# Designing a minibinder for a thiamine pyrophosphate enzyme domain

The target is a thiamine pyrophosphate enzyme N-terminal TPP-binding domain-containing protein from the Terrabacteria group.

Target sequence: MQHANFHQQTTLAKGIFERGFTFVTGVPDSEFKTLITELEANELGKRYVLATREDNAVSLAVGAYLAGERPLVFMESSGIGNAVDVLTSLAITYEIPMVLFIAWAGYKGRDVVHHNAIGEPLKPLLDVLGIESIDVVLDEHDPNSLLDIIEKALELANAQSSPVAVLGIPKKFAEGDF

Starting binder: DDEEKFAELFKKLSKKHHPEPVDQLVEYFIQYYKIIADKDDDDDDDDDDDDGEYTDEEILEKLVEALERLLERLK

Here is the predicted structure of the unmutated complex.
């Protein structure tokens, strides 16, 4: 009499679409392995497109928004530098809402050496660009807490007509904050 | 007459903003439909009608509608 788990449980990928997003793109990172596996395993078809570069992912989200989609773009934090041009010249300038789901590489210096340089500057960089951000700890065993924050970010992006970031703190880096 | 509407909308957006970003918006809009068409079913080889893709006319109509919405929001 046990129900199948995927009928009774939400996954991050499924929850994203249930919370009002219609299109997902992004650039792979180790923190997104479970999400990407879920997206590829589903019958999402054209609702999910994997990108090779972060500026291309944001560019596709701009086009998708104009076409009527509600996009989410995932990337790791160093990808923001790659996407500054399209974020400023197109997304912000033309008031295009989207959610940037960012894996926070270098959080509090608790990452590998070459990732730590972006850790502290991430928030100041977003602040200078005028991109509001909301922090969340990435816990793959509690997708609903993450989905609540991602949905809040979508609401904020729509209200402000601008990109909003969700800064995902890798759980292994967050454990030192307790 | 979607071609004439597009040309008018392009000019209006270009007067408020430089033409290069408007060209990029159009390019990324069209790119979205070409990517989505490639992910859709295109294995329908025996059909005389070409139903698996968006035609240039369909994309242009959608582009006109999108630019109208964008221009209205940017007031």
């Amino acid at each position: 009499m046990q129900h199948a788990n995927f009928h009774q449980q939400t996954t991050l990928a499924k929850g994203i679409f249930e919370r009002g997003f219609t299109f997902v793109t992004g650039v792979p990172d180790s923190e997104f392995k479970t999400l990407i596996t879920e997206l590829e395993a589903n019958e999402l078809g054209k609702r999910y497109v994997l990108a090779t570069r972060e500026d291309n992912a944001v560019s596709l989200a701009v086009g998708a928004y104009l076409a009527g989609e509600r996009p989410l773009v995932f990337m790791e934090s160093s990808g923001i530098g790659n996407a500054v041009d399209v974020l400023t010249s197109l997304a912000i300038t033309y008031e295009i809402p989207m959610v940037l789901f960012i894996a926070w590489a270098g959080y509090k210096g608790r990452d590998v050496v070459h990732h730590n340089a972006i850790g502290e500057p991430l928030k100041p960089l977003l602040d200078v660009l005028g991109i509001e951000s909301i922090d969340v700890v990435l816990d793959e065993h509690d997708p609903n807490s993450l989905l609540d924050i991602i949905e809040k970010a979508l609401e904020l992006a729509n209200a402000q007509s601008s990109p909003v970031a969700v800064l995902g703190i890798p759980k292994k880096f967050a454990e030192g904050d307790f | 007459d979607d071609e004439e509407k597009f040309a008018e909308l392009f000019k209006k957006l270009s007067k408020k903003h430089h033409p290069e970003p408007v060209d990029q918006l159009v390019e990324y809009f069209i790119q979205y439909y070409k990517i989505i068409a490639d992910k859709d079913d295109d294995d329908d080889d025996d059909d005389d009608d070409d139903d698996g893709e968006y035609t240039d006319e369909e994309i242009l109509e959608k582009l006109v509608e999108a630019l109208e919405r964008l221009l209205e929001r940017l007031k």

Every structure and effect on binding described here comes from computation, not from experiment.

## 1. What do L25M, Y32H, D40E and R69K do to the starting binder?

This variant underperforms badly in silico against the starting design, our baseline. Binder M25 trades target Y94 for V62, while the smaller H32 keeps a hydrogen bond to target E69 but loses G63. Binder K69 drops arginine's hydrogen bond to the target's L66 backbone, and loop position 40 remains unengaged. The losses may add up.

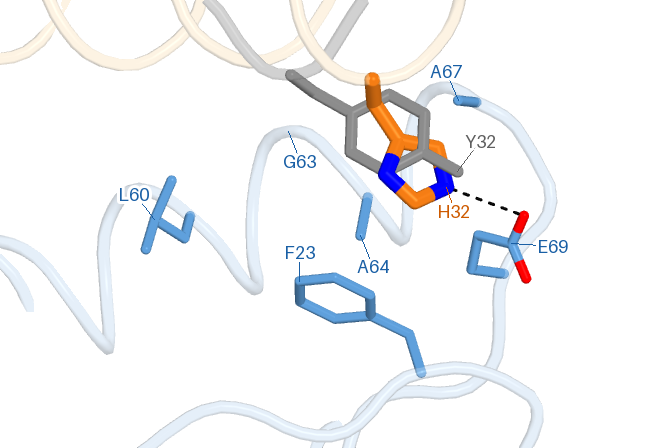
Y32H near target F23, A64, A67 and E69, with the old side chain gray, the new one orange and target residues blue. In every panel, a dashed line is a polar contact in that particular model; the discussion ignores those that don't recur across predictions.

## 2. How does the binder fare with H17F, L25K, I36L and R69N?

It comes out far behind in the prediction, and cannot be placed reliably on the target. In the baseline, binder L25 lies against target L66, L90 and Y94. Burying a charged lysine there could be costly, though the substitutions at the other three contact positions may contribute.

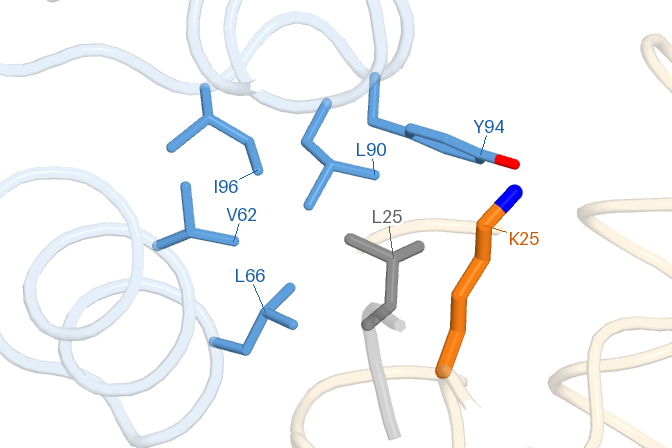
L25K, laid onto the baseline's pose, near target L66, L90 and Y94.

## 3. What happens with Q24D and Y28S in the binder's second helix?

The pair is predicted to stabilize the complex and becomes the baseline. Binder D24 touches target L90 as glutamine did, while S28 gives up tyrosine's packing on target S59 and L90. The binder's V22 backbone gains a hydrogen bond to target Y94, so the smaller side chains may let the helix settle differently.

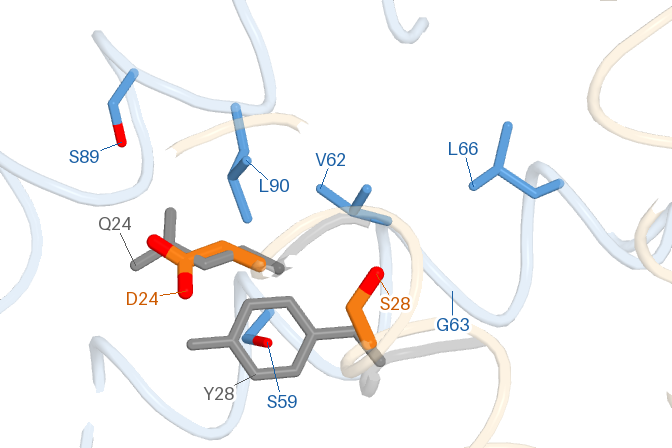
Y28S and Q24D near target S59, G63 and L90.

## 4. Do V22A and L70E suit this interface?

They are expected to hurt considerably. Binder E70, in the third helix, gains a hydrogen bond to target Y65, but puts a charge where leucine met target L66 and Y94. Binder A22 loses the backbone hydrogen bond to that Y94, and binder H17 and L74 also leave it. New polar contacts apparently cannot replace this enclosure of the ring.

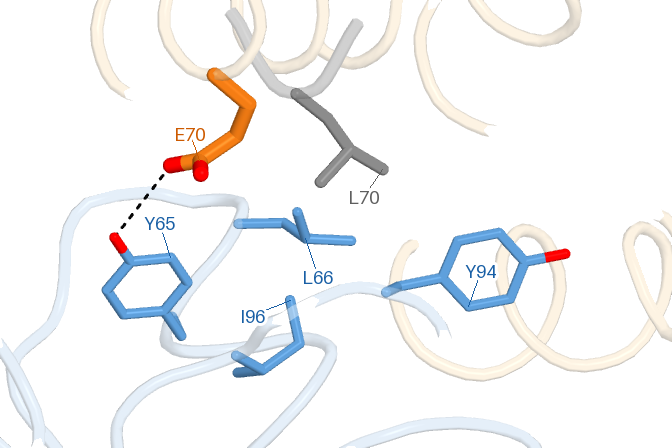
L70E near target Y65, L66 and Y94.

## 5. What if the binder takes D24K and S28Y?

The prediction is about level, so the baseline stays. Binder K24 still touches target L90, and Y28 regains target S59 and L90, while binder V22 loses its hydrogen bond to target Y94. With this partner at position 24, tyrosine seems an even trade.

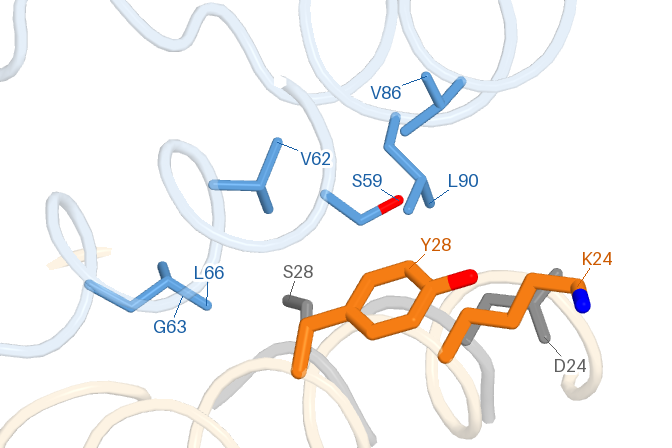
S28Y and D24K near target S59 and L90.

## 6. Where do F29K, D49N, A66K and L70H lead?

The variant underperforms severely in silico, with no trustworthy binding arrangement. In the baseline, binder F29, A66 and L70 all surround target L66, while loop position 49 has no lasting contact. Two lysines and a histidine probably make a poor socket for a leucine.

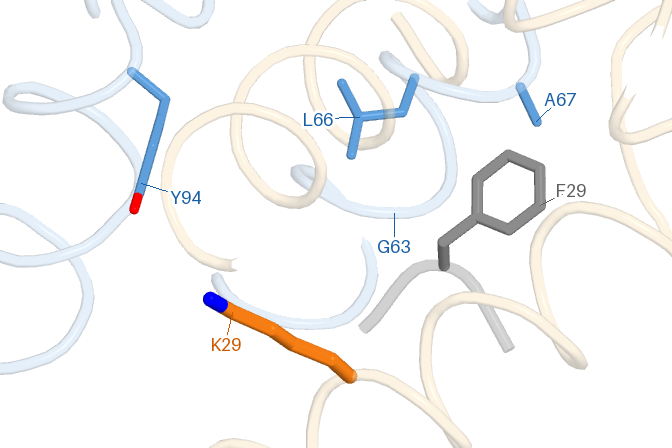
F29K, laid onto the baseline's pose, near target L66 and A67.

## 7. What is the effect of S14V with Y33M?

Together they are predicted to destabilize the complex. Binder Y33 rests on target A67, which methionine only grazes. Position 14, in the first helix, has no lasting target contact either way, so the contacts offer only a partial explanation.

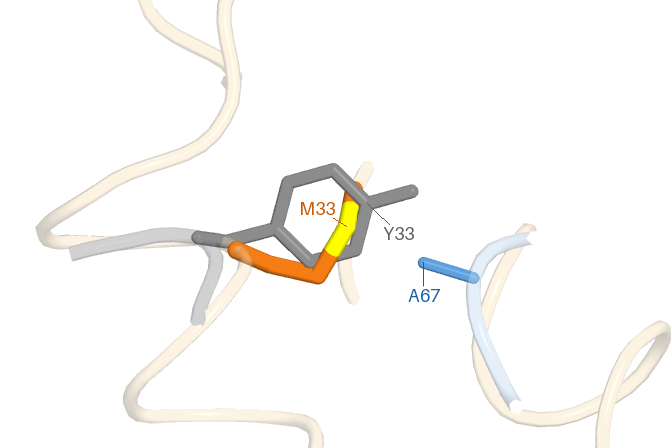
Y33M near target A67.

## 8. How do P21T, D49P, D51E and R73K play out?

This variant comes out ahead in the prediction and becomes the baseline. Binder T21 keeps proline's packing on target Y94 and adds a hydrogen bond to it. Binder K73 hydrogen-bonds to target Y65, which arginine only leaned on, and retains the bond to the target's E95 backbone. The two loop positions stay unengaged here. The added bonds plausibly help, though neither is isolated.

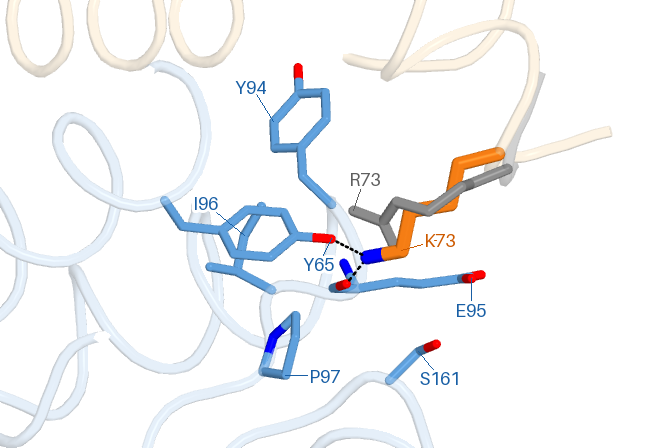
R73K near target Y65 and E95.

## 9. What comes of D24E and F29Y?

These substitutions are expected to hurt. Binder E24 still meets target L90, and Y29 still covers target L66 and A67. Binder D40 gains a salt bridge to target R47, but binder S28 loses a hydrogen bond it makes in the baseline to the target's G63 backbone. The extra hydroxyl at 29 may disturb a snug, nonpolar fit.

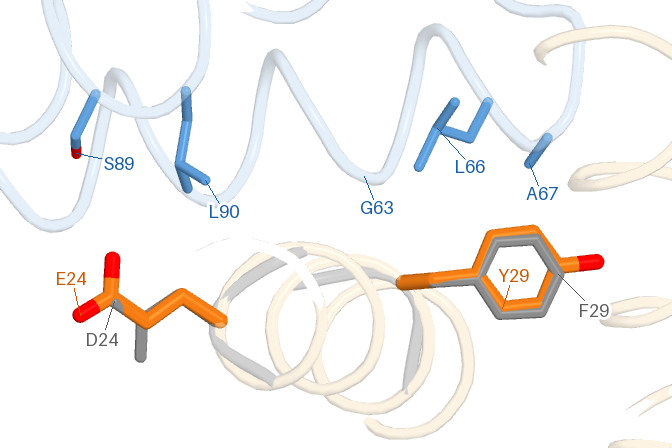
F29Y and D24E near target L66, A67 and L90.

## 10. How do F29L and A66V compare with the baseline?

They come out behind in the prediction. Binder L29 touches target G63 and L66 but no longer A67, and binder V66 meets target L66 as alanine did. Binder L74 also slips off target Y94 and E95, suggesting that shape matters here as well as hydrophobicity.

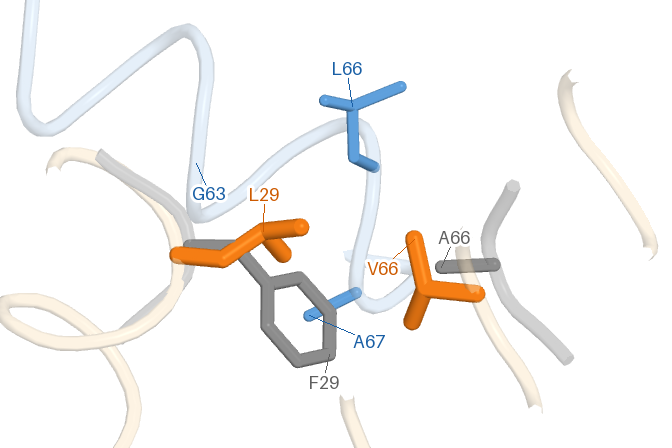
F29L and A66V near target G63, L66 and A67.

## 11. What do S28T and D42A bring?

The variant performs about equally in silico and is not kept. Binder T28 preserves the hydrogen bond to the target's G63 backbone and adds contact with target S59 and V62, so there seems to be room for a methyl group. Loop position 42 remains unengaged.

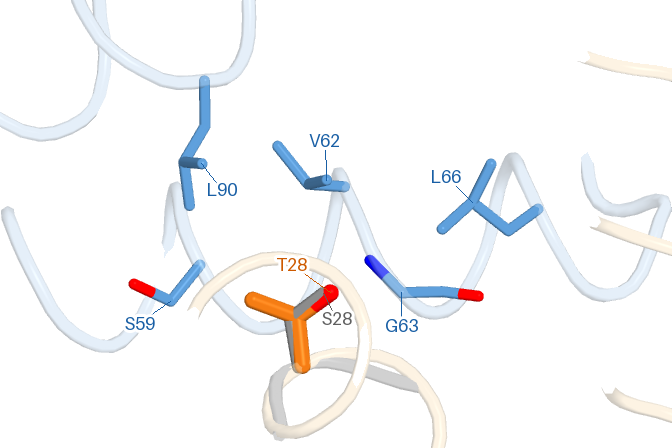
S28T near target S59, V62 and G63.

## 12. What about H17F and H18D, in the loop before the second helix?

The pair outperforms the baseline in silico and replaces it. Binder F17 lies against target T93 as well as Y94, where histidine reached only Y94. Position 18 just brushes that tyrosine before and after, making the larger, less polar ring at 17 the likelier contributor.

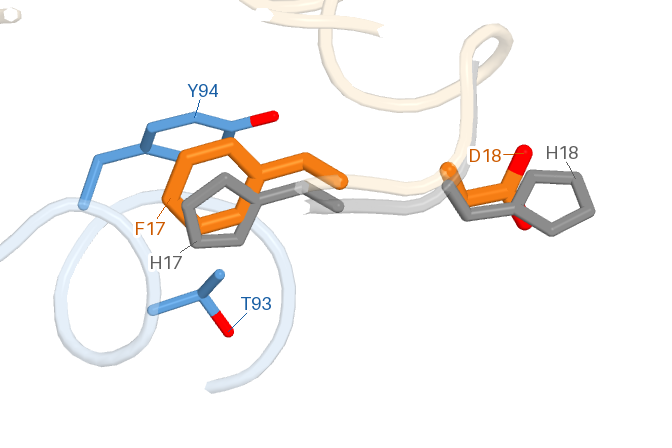
H17F and H18D near target T93 and Y94.

## 13. What follows from Q31N, Y33M, D44A and D50N?

They are expected to make little difference, and the baseline stands. Binder position 31 still skims target L60, and both loop positions stay unengaged. Binder M33 again loosens contact with target A67, while binder I36 gains target F23. Methionine at 33 is therefore not always costly.

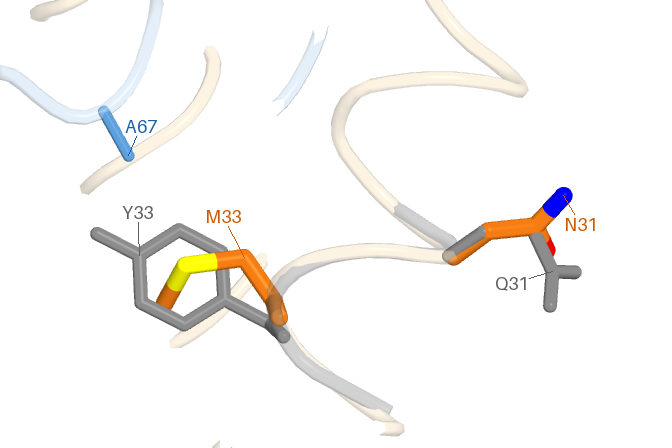
Y33M and Q31N, with target A67.

## 14. How does the binder respond to L25F, Y32A, D44G and K73R?

The set is predicted to destabilize the complex greatly. Binder A32 keeps only target G63 and A64, abandoning F23, L60, A67 and the hydrogen bond to E69. Binder F25 adds target V62 and I96, R73 trades the bond to target Y65 for one to Y94's backbone, and loop position 44 stays unengaged. Removing the ring at 32 is a likely cause, though the bulkier F25 could also displace neighbors.

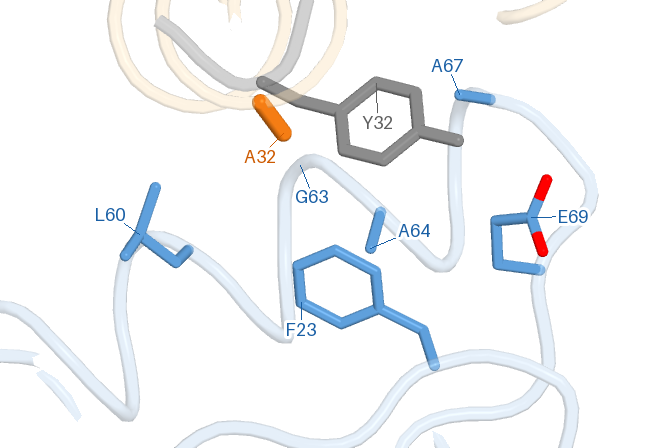
Y32A near target F23, L60, G63, A64, A67 and E69.

## 15. What results from F17M, S28A, F29M and E51K?

The variant falls far behind in the prediction. Binder M17 loses target T93, M29 exchanges target A67 for G63, and A28 lacks the hydroxyl that bonded to the G63 backbone. Binder K51 breaks a salt bridge that glutamate makes with target K46 in this baseline. Binder T21 and V22 also lose their hydrogen bonds to target Y94, so the harm is probably shared.

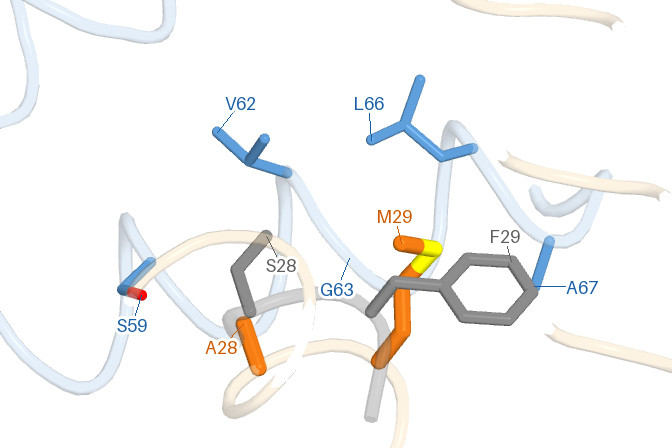
F29M and S28A near target G63, L66 and A67.

## 16. Do K12E and A37S matter?

The pair is expected neither to help nor to hurt, and is not kept. Neither binder position holds a lasting target contact. A salt bridge appears between binder D43 and target K46, without evident benefit.

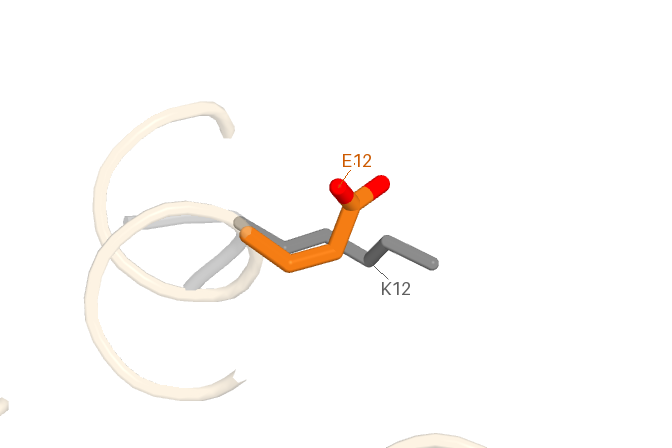
K12E, with no target residue near enough to show.

## 17. What changes with V22M and Y32F?

This variant underperforms in silico. Binder M22 keeps the backbone hydrogen bond to target Y94 and adds packing against it. Binder F32 retains most of tyrosine's contacts but loses target L60 and the hydrogen bond to target E69. The missing hydroxyl is a plausible cause, although M22 may contribute.

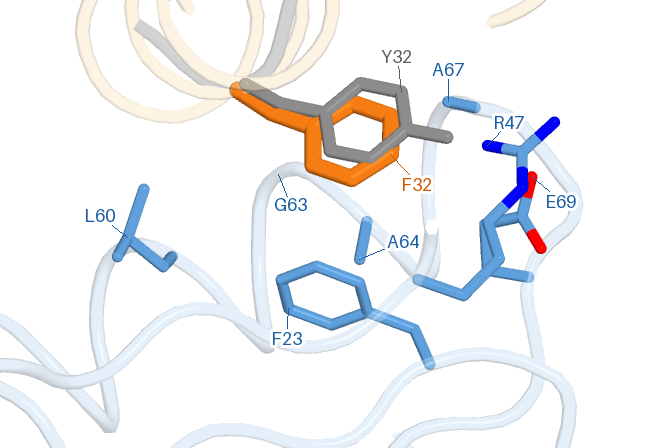
Y32F near target F23, L60 and E69.

## 18. How do F6A and E8A affect the design?

The prediction hardly moves, so the baseline remains. Both positions lie in the binder's first helix and have no lasting target contact, which may explain why trimming them matters little.

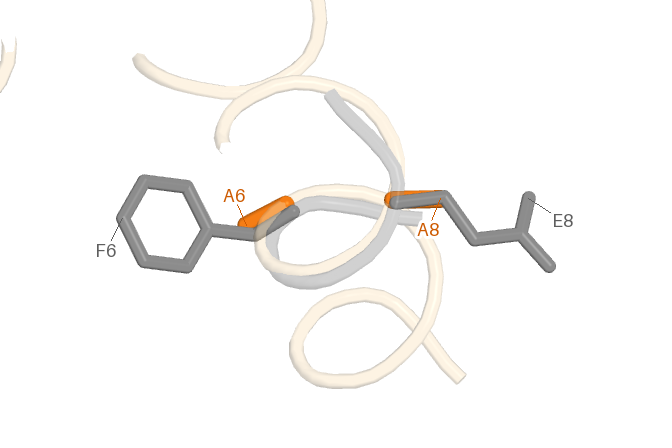
F6A and E8A, with no target residue near enough to show.

## The resulting design

The best design is variant 12, carrying H17F, H18D, P21T, Q24D, Y28S, D49P, D51E and R73K. It comes out far ahead of the start in the prediction, with a confidently modelled interface.

Final binder: DDEEKFAELFKKLSKKFDPETVDDLVESFIQYYKIIADKDDDDDDDDDPDEGEYTDEEILEKLVEALERLLEKLK

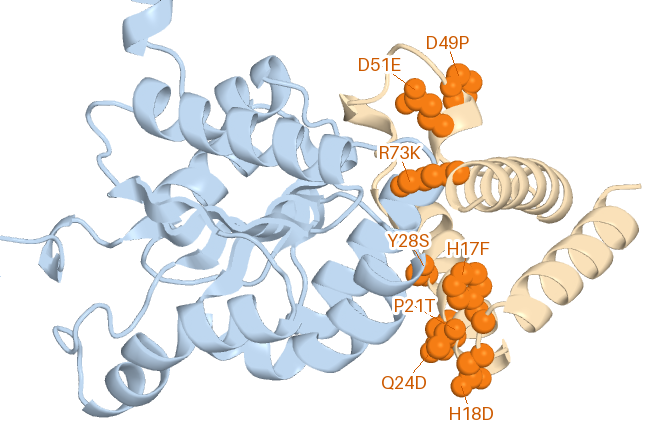
The whole complex, with the target pale blue, the binder pale orange and side chains that differ from the start as orange spheres.

## What does this target want from a binder?

The predictions favor enclosing two target residues, L66 and Y94, though grouped substitutions make each position's role an inference. Around target L66, they favor nonpolar binder side chains: L25, F29, a small A66 and L70. Around target Y94, they favor the ring of binder F17, the leucines at 25 and 74, and hydrogen bonds from T21 and the V22 backbone.

At binder position 32, they favor tyrosine, whose ring spans the patch around target F23, A64 and A67 while its hydroxyl reaches E69. Serine or threonine suits binder position 28, bonding to the target's G63 backbone. At the rim, binder R69 bonds to the target's L66 backbone, and binder K73 to target Y65 and the E95 backbone. Acidic loop residues pair with target K46, though extra salt bridges bring no clear predicted gain.

The predictions argue against charges around target L66, against replacing binder F29 or Y32 even with close relatives, and against trading away the packing on target Y94 for polar contacts elsewhere.